Scientist: The target is a DUF5348 domain-containing protein from Nocardiopsis: MTGTLITKKSDIPASGRLGVWQGGEFSWYPHDAHEGYYYCQILGDGGDVVWRTTFDGRFLRELIMWKVERGLFRRRCEPLHTTQQVTRDR

The starting antibody Fv, numbered sequentially along each chain, is: VH: QVQLVQSGAEVKKPGASVKVSCKASGYTFTGYYISWVRQAPGQGLEWMGVIFDDGITNYAQKLQGRVTMTTDTSTSTAYMELRSLRSDDTAVYYCARGYHWPLDVWGQGTTVTVSS VL: DIQMTQSPSSLSASVGDRVTITCRASEDVAFLLSWYQQKPGKAPKLLIYAAKYLQTGVPSRFSGSGSGTDFTLTISSLQPEDFATYYCQQLLTPPTFGQGTKLEIK

This is the structural model for those sequences.
């Protein structure tokens, strides 16, 4: 079984993709140089950055739960695509 | 003390370019992103774009093709270059850092005047 | 793009008054909203982040509420130094600002 079922903040993995927002897929991964911080992004079909920010883990988990609890994101969090990792590095 | 200090005022002619610097001090530059926001005389705030510490950028659609944002991590300095200037680019240009919430510390602003 | 509409565009009030400024997003922005104060000739200053949290050093008479599309900034007892222009900003992309609310001495 791939992916992680999100029922509470502690279920949220260090990286993943979850749901559609602003016409793209929401994803996050650890910041390269700052422990406890995450790049958070919405990527379009071609890998274009629709939205990007940084959050500490507290606010990232609050946002994810806010969306999941309202049925705006699915509950199953999937691992990052290889394409998303390549786009992150660019 | 966390601080962003911007370069001085500029007067430019239409068609020219301007490059504004934004030097950060008092914090670890990596881990934060820099946004650029401008304000025309008597007008509200307009977001121009953002640059992250890994070099990824996202620009306002109306400025796409005319703006370039860069950083130099060795000097903790961000730069914004706006090309092909027009009279309606006359504004105060701000840099501001973001963390988990954008724009908690702002530079003092740089006035750019574009006149024929 | 997400449109941010502030109400009112301008407001006259007296020291000691309770002031409420609203901000409406054209689509869901969750709690990704900030409030800024700007005085003439100065850079904006962050007041409220994540819709409701007070930035360090901001007086407790400022508070924020709301989520989704409707947001409110409240000043519980207006002080002389609070006369300024106030902006909301949603943090999705493009992270658009409201048009501003100018708060003036009555």
């Amino acid at each position: 079984m791939t992916g992680t079922l999100i029922t509470k903040k502690s279920d949220i993995p260090a990286s993943g993709r979850l749901g559609v927002w602003q016409g793209g897929e929401f994803s996050w991964y650890p910041h390269d140089a700052h422990e406890g911080y995450y790049y958070c992004q919405i990527l379009g079909d071609g890998g274009d950055v629709v939205w990007r920010t940084t959050f500490d883990g507290r606010f990232l988990r609050e946002l994810i739960m806010w969306k999941v609890e309202r049925g705006l994101f699915r509950r199953r969090c999937e691992p990052l695509h290889t394409t998303q990792q390549v786009t992150r590095d660019r | 003390q966390v601080q962003l200090v911007q370069s001085g005022a500029e007067v430019k002619k239409p068609g020219a370019s301007v490059k504004v610097s934004c030097k950060a001090s008092g914090y670890t530059f990596t881990g934060y992103y820099i946004s650029w926001v401008r304000q025309a005389p008597g007008q509200g705030l307009e977001w121009m774009g953002v640059i992250f510490d890994d070099g990824i950028t996202n620009y306002a659609q109306k400025l796409q093709g005319r703006v370039t944002m860069t950083t130099d991590t060795s000097t903790s300095t961000a730069y914004m270059e706006l090309r092909s200037l027009r009279s309606d680019d006359t504004a105060v240009y701000y840099c501001a850092r973001g963390y988990h919430w954008p724009l908690d510390v702002w530079g003092q602003g740089t006035t750019v005047t574009v006149s024929s | 793009d997400i449109q941010m509409t502030q109400s009112p565009s301008s407001l006259s009030a007296s020291v000691g008054d309770r002031v409420t400024i609203t901000c409406r997003a054209s689509e869901d922005v969750a709690f990704l909203l900030s409030w800024y104060q700007q005085k003439p000739g100065k850079a904006p200053k962050l007041l409220i982040y994540a819709a409701k949290y007070l930035q360090t050093g901001v007086p407790s008479r400022f508070s924020g509420s709301g989520s989704g599309t409707d947001f409110t900034l409240t000043i519980s007892s207006l002080q002389p130094e609070d006369f300024a222009t106030y902006y909301c900003q949603q943090l999705l992309t493009p992270p658009t600002f409201g048009q501003g609310t100018k708060l003036e001495i009555k």

How does it sit?

Colleague: VH CDR-H2 lies against target R52, while CDR-H3 reaches target Y37, F55 and F59. VL CDR-L1 covers the target helix bearing L63, W66 and K67, and CDR-L3 meets the strand at target V50 and W51. Every structure and binding effect here is computed, not measured.

Scientist: VL D28 lies against target W66 and forms a salt bridge with K67, and VL Y53 rests on target F59. What do D28S and Y53I do together?

Colleague: They are predicted to impair binding. Serine only grazes W66, isoleucine finds no steady partner, and VL A30 and L32 leave target W21. The lost charge pair and aromatic contact could both matter.

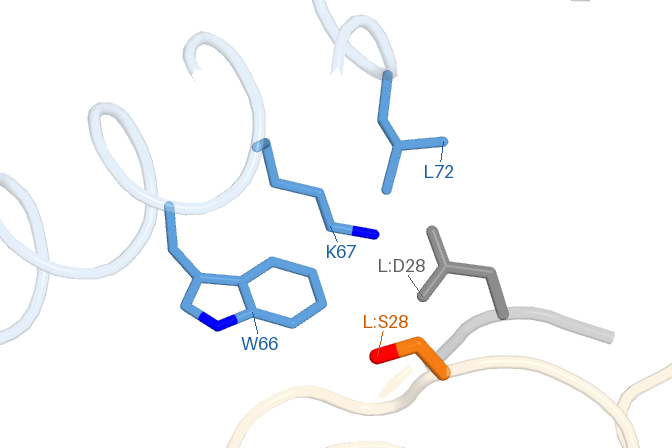
VL D28S near target W66 and K67, with the old side chain gray, the new one orange and target residues blue. Throughout, dashed lines are the polar contacts of just the one model drawn; the description keeps to bonds found in a majority of the models.

Scientist: What about VL D28E, at that same salt bridge, with VH F52I, where the ring touches target R52 and T53?

Colleague: This variant is predicted to impair binding severely. No reliable pose emerges, so contacts cannot explain the result or separate the replacements.

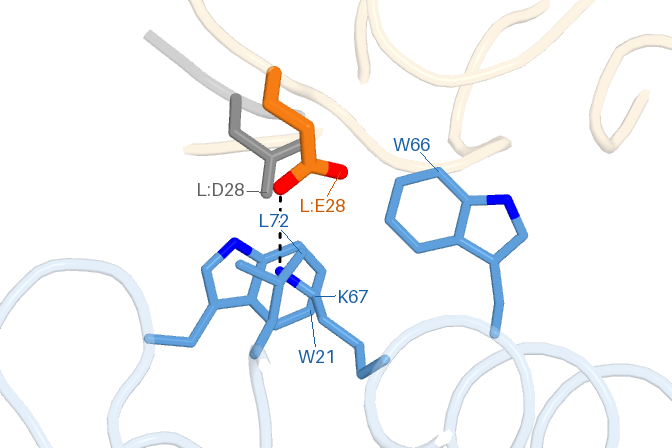
VL D28E near target W21, W66 and K67.

Scientist: VH H100, in CDR-H3, sits against target F55 and F59. How does H100Q fare?

Colleague: Predicted binding is about unchanged. Glutamine keeps both contacts, reaches target Y37 and hydrogen-bonds to the backbone and side chain of target D56, with no evident net benefit.

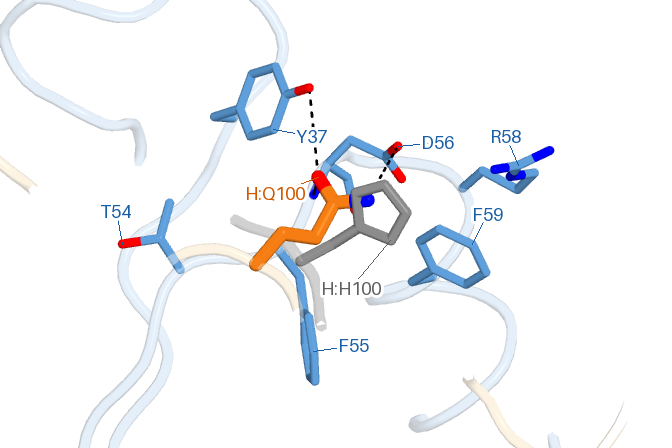
VH H100Q among target Y37, F55, D56 and F59.

Scientist: VH Y33, in CDR-H1, only brushes target T53 and T54. And Y33I?

Colleague: It is predicted to impair binding. Isoleucine still brushes T54, so the contacts explain little. Perhaps the ring supports neighboring loops.

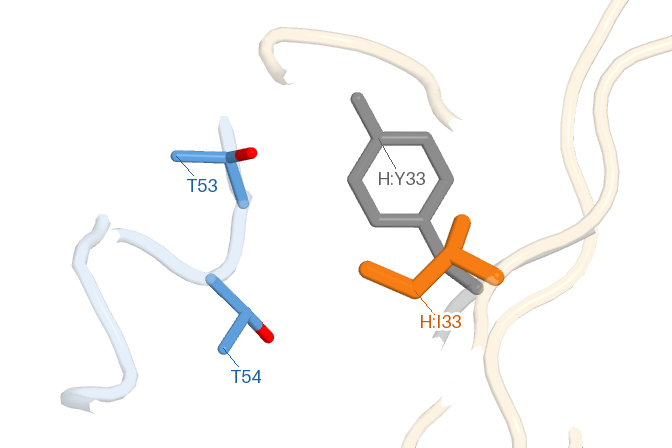
VH Y33I beside target T53 and T54.

Scientist: In CDR-H2, VH F52 touches target R52 and T53, and VH D54 pairs with that arginine. What follows from F52Y with D54H?

Colleague: The pair is predicted to improve binding and becomes the parent. Tyrosine stays on R52, while histidine gives up the salt bridge and lies against target R88. VH Y33 gains a hydrogen bond to the target T54 backbone as VH Y99 loses its bonds to target Y37 and T54. The interface may settle better overall, but neither replacement can take sole credit.

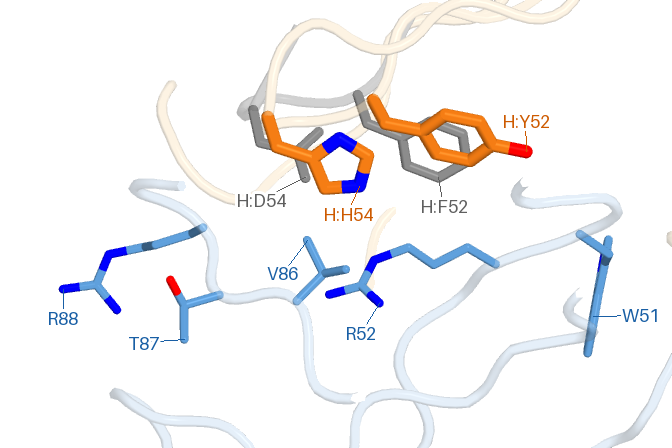
VH D54H and F52Y near target R52 and R88, with the old binder laid onto the new pose.

Scientist: VH Y52 now leans on target R52. What happens with Y52Q?

Colleague: Binding is predicted to stay about level, so tyrosine remains. Glutamine touches R52 and hydrogen-bonds to its backbone, suggesting that a polar group can stand in for the ring.

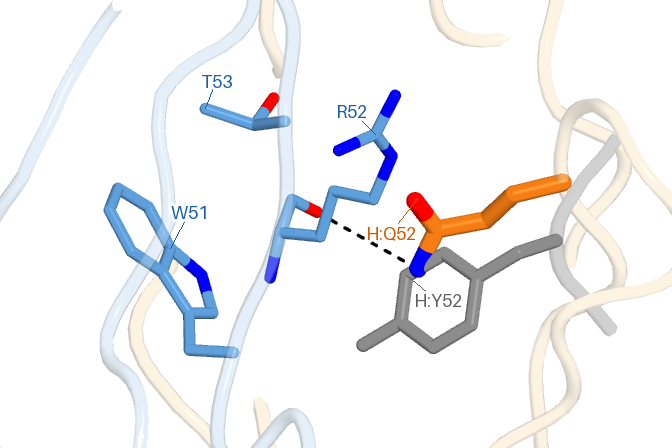
VH Y52Q beside target W51, R52 and T53.

Scientist: Take VH H54F and VL Y53W, where the old residues touch target R88 and F59, respectively.

Colleague: Together they are predicted to impair binding. Phenylalanine spreads over target Y39, V86, T87 and R88, but tryptophan has no steady contact. VL F31, L32 and A50 meet F59 as VL Y49 leaves it, and VH Y33 loses its hydrogen bond. The added packing apparently fails to compensate.

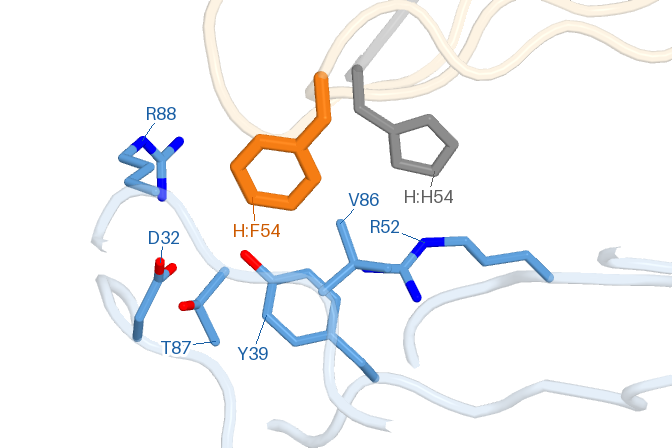
VH H54F near target Y39, V86 and R88.

Scientist: Suppose VL Y53W, at target F59, comes with VL F31Y, whose ring lies on target E62, L63 and W66.

Colleague: Here the replacements are predicted to impair binding sharply. Tyrosine keeps those neighbors and hydrogen-bonds to the L63 backbone, while tryptophan again lacks a partner and the VH Y33 bond goes. Tryptophan may fit poorly, or burying the new hydroxyl may be costly.

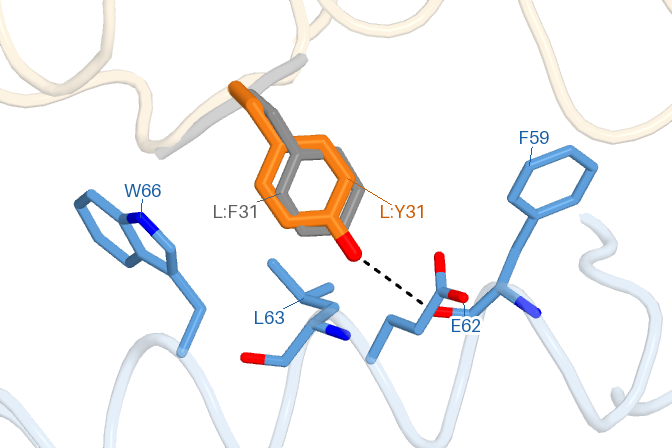
VL F31Y against target E62, L63 and W66.

Scientist: VH Y99 hydrogen-bonds to target H34 and touches Y37, and VL L92 contacts target W21, Q22 and W51. What of Y99F with L92I?

Colleague: That combination is predicted to impair binding. Phenylalanine keeps its packing and adds target T54, but has no hydroxyl for H34. Isoleucine loses W51, and VH W101 leaves target F55. Both the missing bond and the altered branching could contribute.

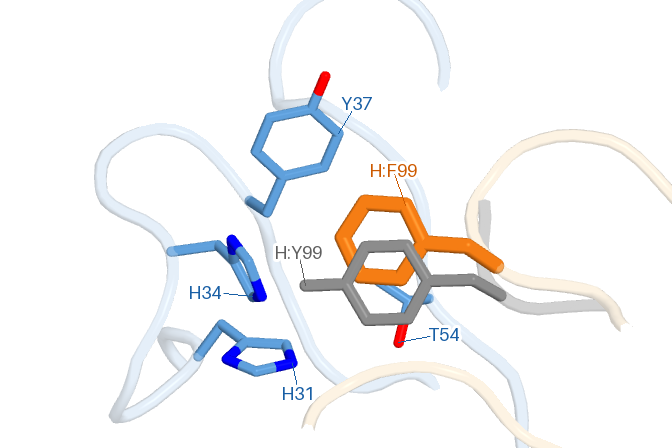
VH Y99F near target H31, H34 and Y37.

Scientist: In this parent, VH H54 touches target R88, and VH H100 touches target Y37, F55 and F59. How about H54D with H100Q?

Colleague: These are predicted to improve binding, and both carry forward. Aspartate restores the salt bridge to target R52, glutamine hydrogen-bonds to the target D56 backbone, and the VH Y99 backbone bonds to target T53. H100Q alone made little difference earlier, so the gain may come from the charge pair or from the combination.

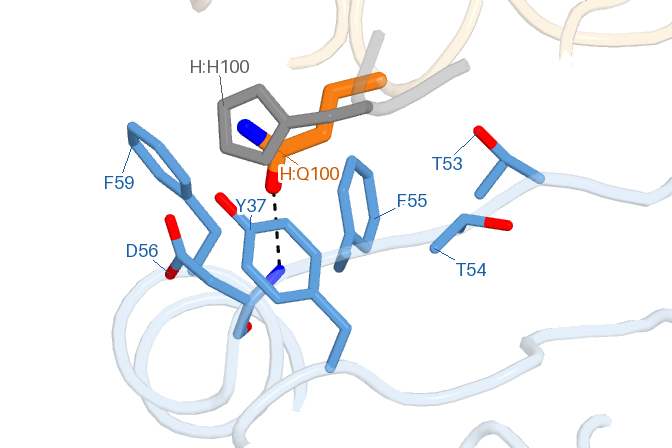
VH H100Q near target T53, F55, D56 and F59.

Scientist: VL L32 nestles against target W21, W51 and F55. VL T93 hydrogen-bonds to target Q22 and V50 and touches W51. What do L32F and T93A do?

Colleague: They are predicted to impair binding badly, leaving no trustworthy pose. Phenylalanine might crowd the aromatic cluster, and alanine removes a hydroxyl, but neither explanation is established.

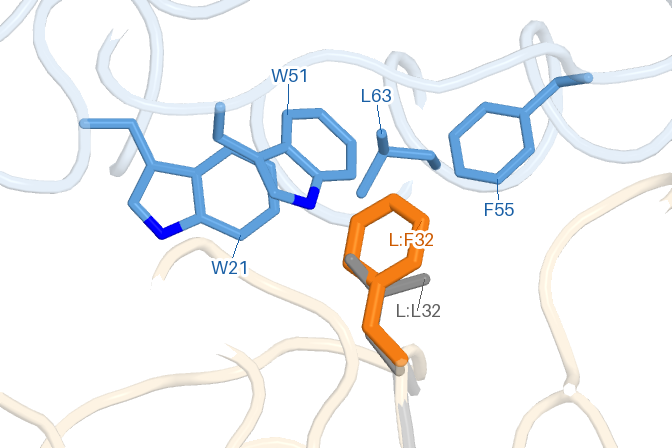
VL L32F among target W21, W51 and F55.

Scientist: And VL L32F, in that same cluster, with VH I56L, where isoleucine just skims target V49 and R52?

Colleague: This too is predicted to impair binding greatly, with no dependable pose. L32F is common to both variants, which makes crowding plausible, though it never appears alone.

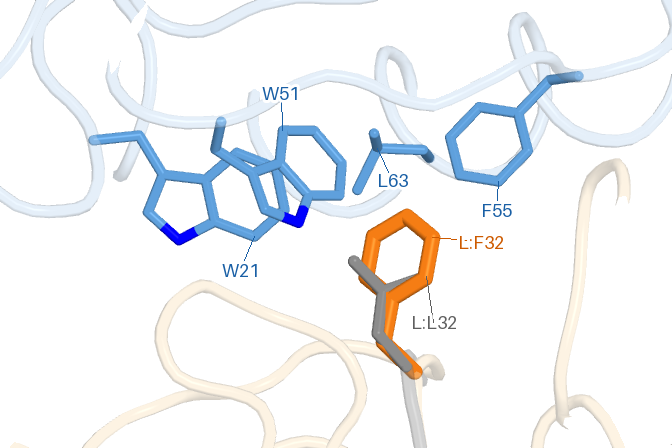
VL L32F near target W21, W51 and L63.

Scientist: VH Q100 touches target F55, D56 and F59 and bonds to the D56 backbone. What does Q100I do?

Colleague: The replacement is predicted to impair binding. Isoleucine contacts target Y37 and F59 but loses the bond, and VH Y99 loses its bonds to target H31 and T53. Despite its aromatic neighbors, this position seems to prefer a polar side chain.

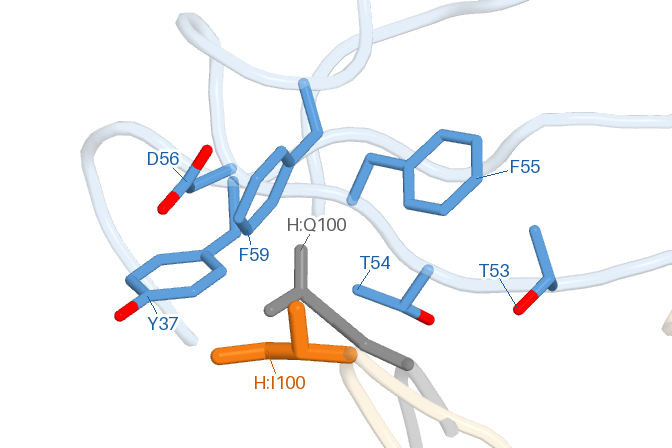
VH Q100I near target Y37, D56 and F59.

Scientist: What about VH Q100M, replacing the same glutamine at target D56?

Colleague: Methionine is also predicted to impair binding. It touches target Y37, F55 and D56 and makes a backbone bond with target T54, but the D56 bond is gone. Similar length apparently cannot substitute for the amide.

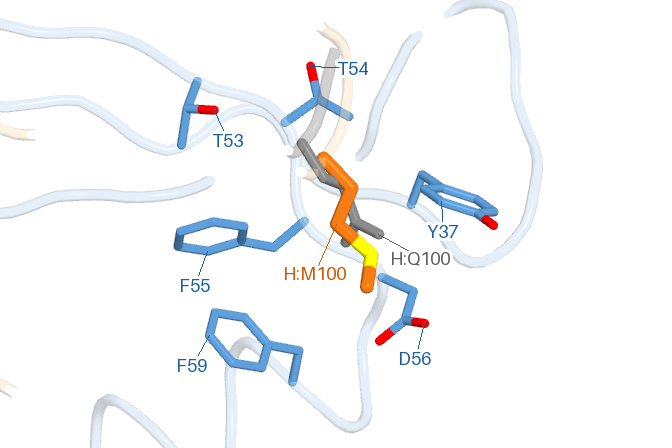
VH Q100M near target T54, F55 and D56.

Scientist: Back at VH Y52, which rests on target R52, how does Y52M compare?

Colleague: It is predicted to impair binding. Methionine still touches R52, but VH Y99 loses its bond to target H31. Since glutamine was tolerated in an earlier parent, hydrogen-bonding ability may matter more here than a ring.

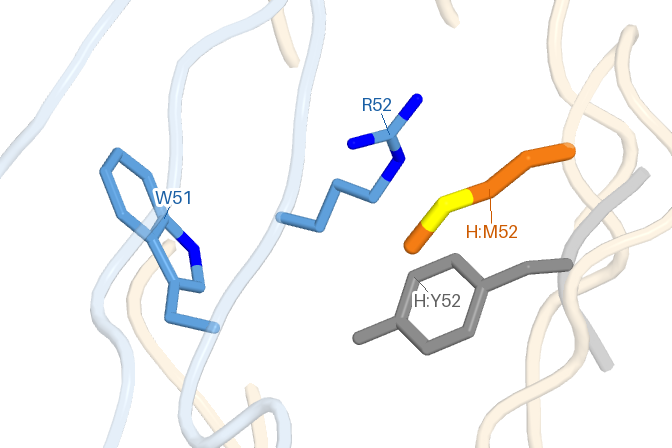
VH Y52M beside target W51 and R52.

Scientist: VH Y33 now grazes target T53, and VL A30 sits against target W21 and W66. What comes of Y33D with A30S?

Colleague: The two are predicted to impair binding. Aspartate has no steady contact, serine keeps only W66, and VH Y99 loses two hydrogen bonds. Losing the tyrosine may again be costly, and a hydroxyl may suit the tryptophans poorly.

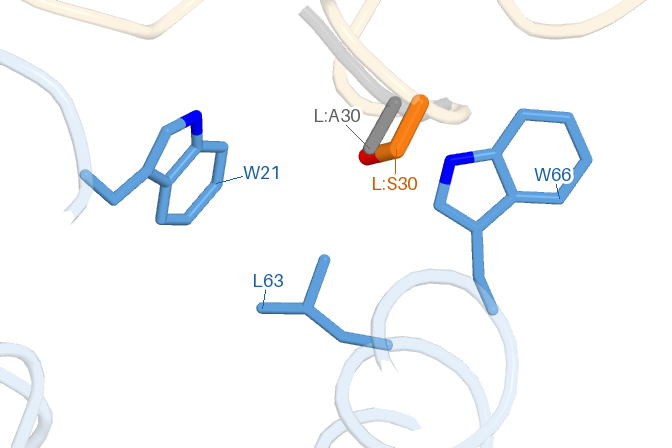
VL A30S near target W21 and W66.

Scientist: VL F31 covers target E62, L63 and W66. What happens with F31L?

Colleague: Little change in binding is predicted, so phenylalanine stays. Leucine trades L63 for target F59, while E62 gains a salt bridge from VL K52 and a hydrogen bond from VL Y53. A smaller hydrophobic side chain seems adequate.

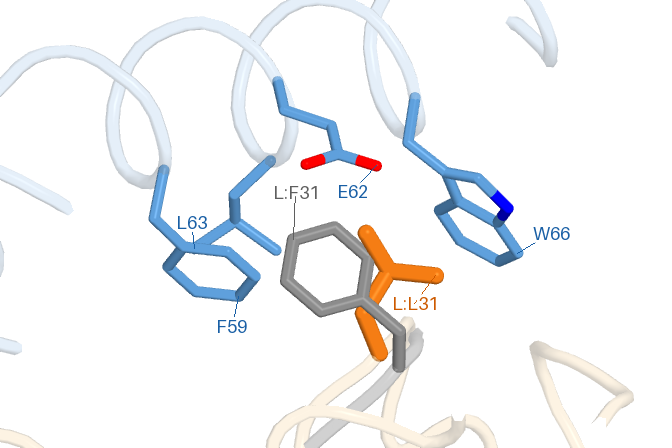
VL F31L against target F59, E62 and W66.

Scientist: VL L91, in CDR-L3, bonds to target W51 through its backbone. And L91T?

Colleague: It is predicted to improve binding and becomes the parent. The backbone bond persists. Elsewhere, VH Q100 gains contacts with target T53 and T54, and VL E27 bonds to target Q22, while VL T93 loses its Q22 bond and VL A30 and F31 each lose a tryptophan contact. The effect is probably indirect, with the smaller side chain letting the loops resettle.

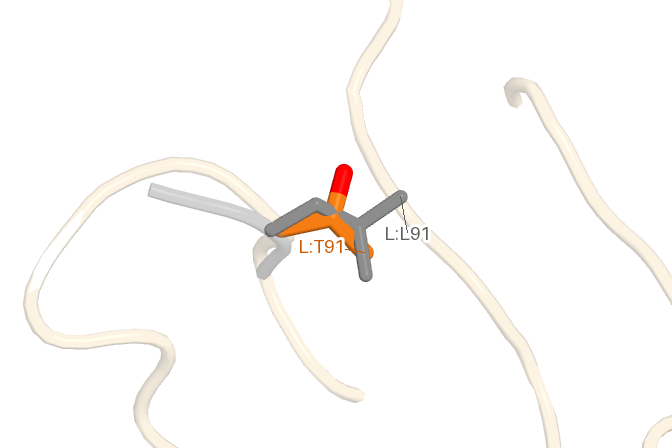
VL L91T, with no target residue close enough to be drawn.

Scientist: Which design is best overall?

Colleague: That one, carrying VH F52Y, VH H100Q and VL L91T, with VH D54 restored. It is predicted to bind far better than the start, and its modelled interface is confident. Its sequence is: VH: QVQLVQSGAEVKKPGASVKVSCKASGYTFTGYYISWVRQAPGQGLEWMGVIYDDGITNYAQKLQGRVTMTTDTSTSTAYMELRSLRSDDTAVYYCARGYQWPLDVWGQGTTVTVSS VL: DIQMTQSPSSLSASVGDRVTITCRASEDVAFLLSWYQQKPGKAPKLLIYAAKYLQTGVPSRFSGSGSGTDFTLTISSLQPEDFATYYCQQTLTPPTFGQGTKLEIK

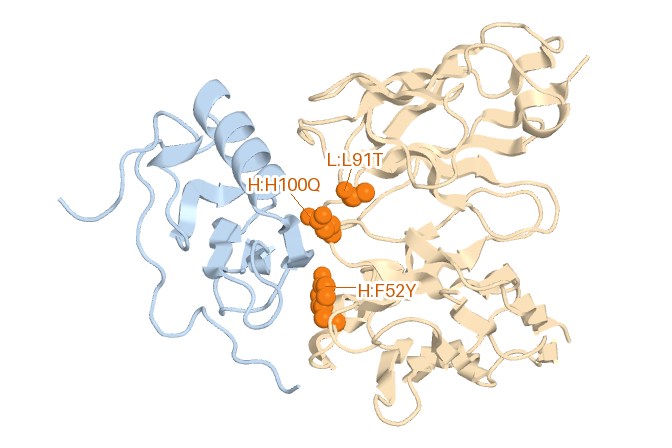
The whole final complex, target pale blue and binder pale orange, with side chains that differ from the start as orange spheres.

Scientist: So what does this target want from a binder?

Colleague: The predictions favor polar contacts beside closely fitted hydrophobic ones. In VH, that means tyrosine or perhaps glutamine at 52 and aspartate at 54 for target R52, Y99 for target H31 and H34, Q100 for target D56, and W101 on target F55 and F59. VH Y33 is worth keeping despite its light contact.

In VL, they favor D28 for target K67, phenylalanine or leucine at 31 on the helix, Y53 on target F59, L32 and L92 at target W21, threonine at 91, and T93 along the strand at target V50.

They disfavor isoleucine or methionine at VH 100 and methionine at VH 52. Extra bulk at VL 32 or 53 also looks risky, although that evidence comes only from paired replacements.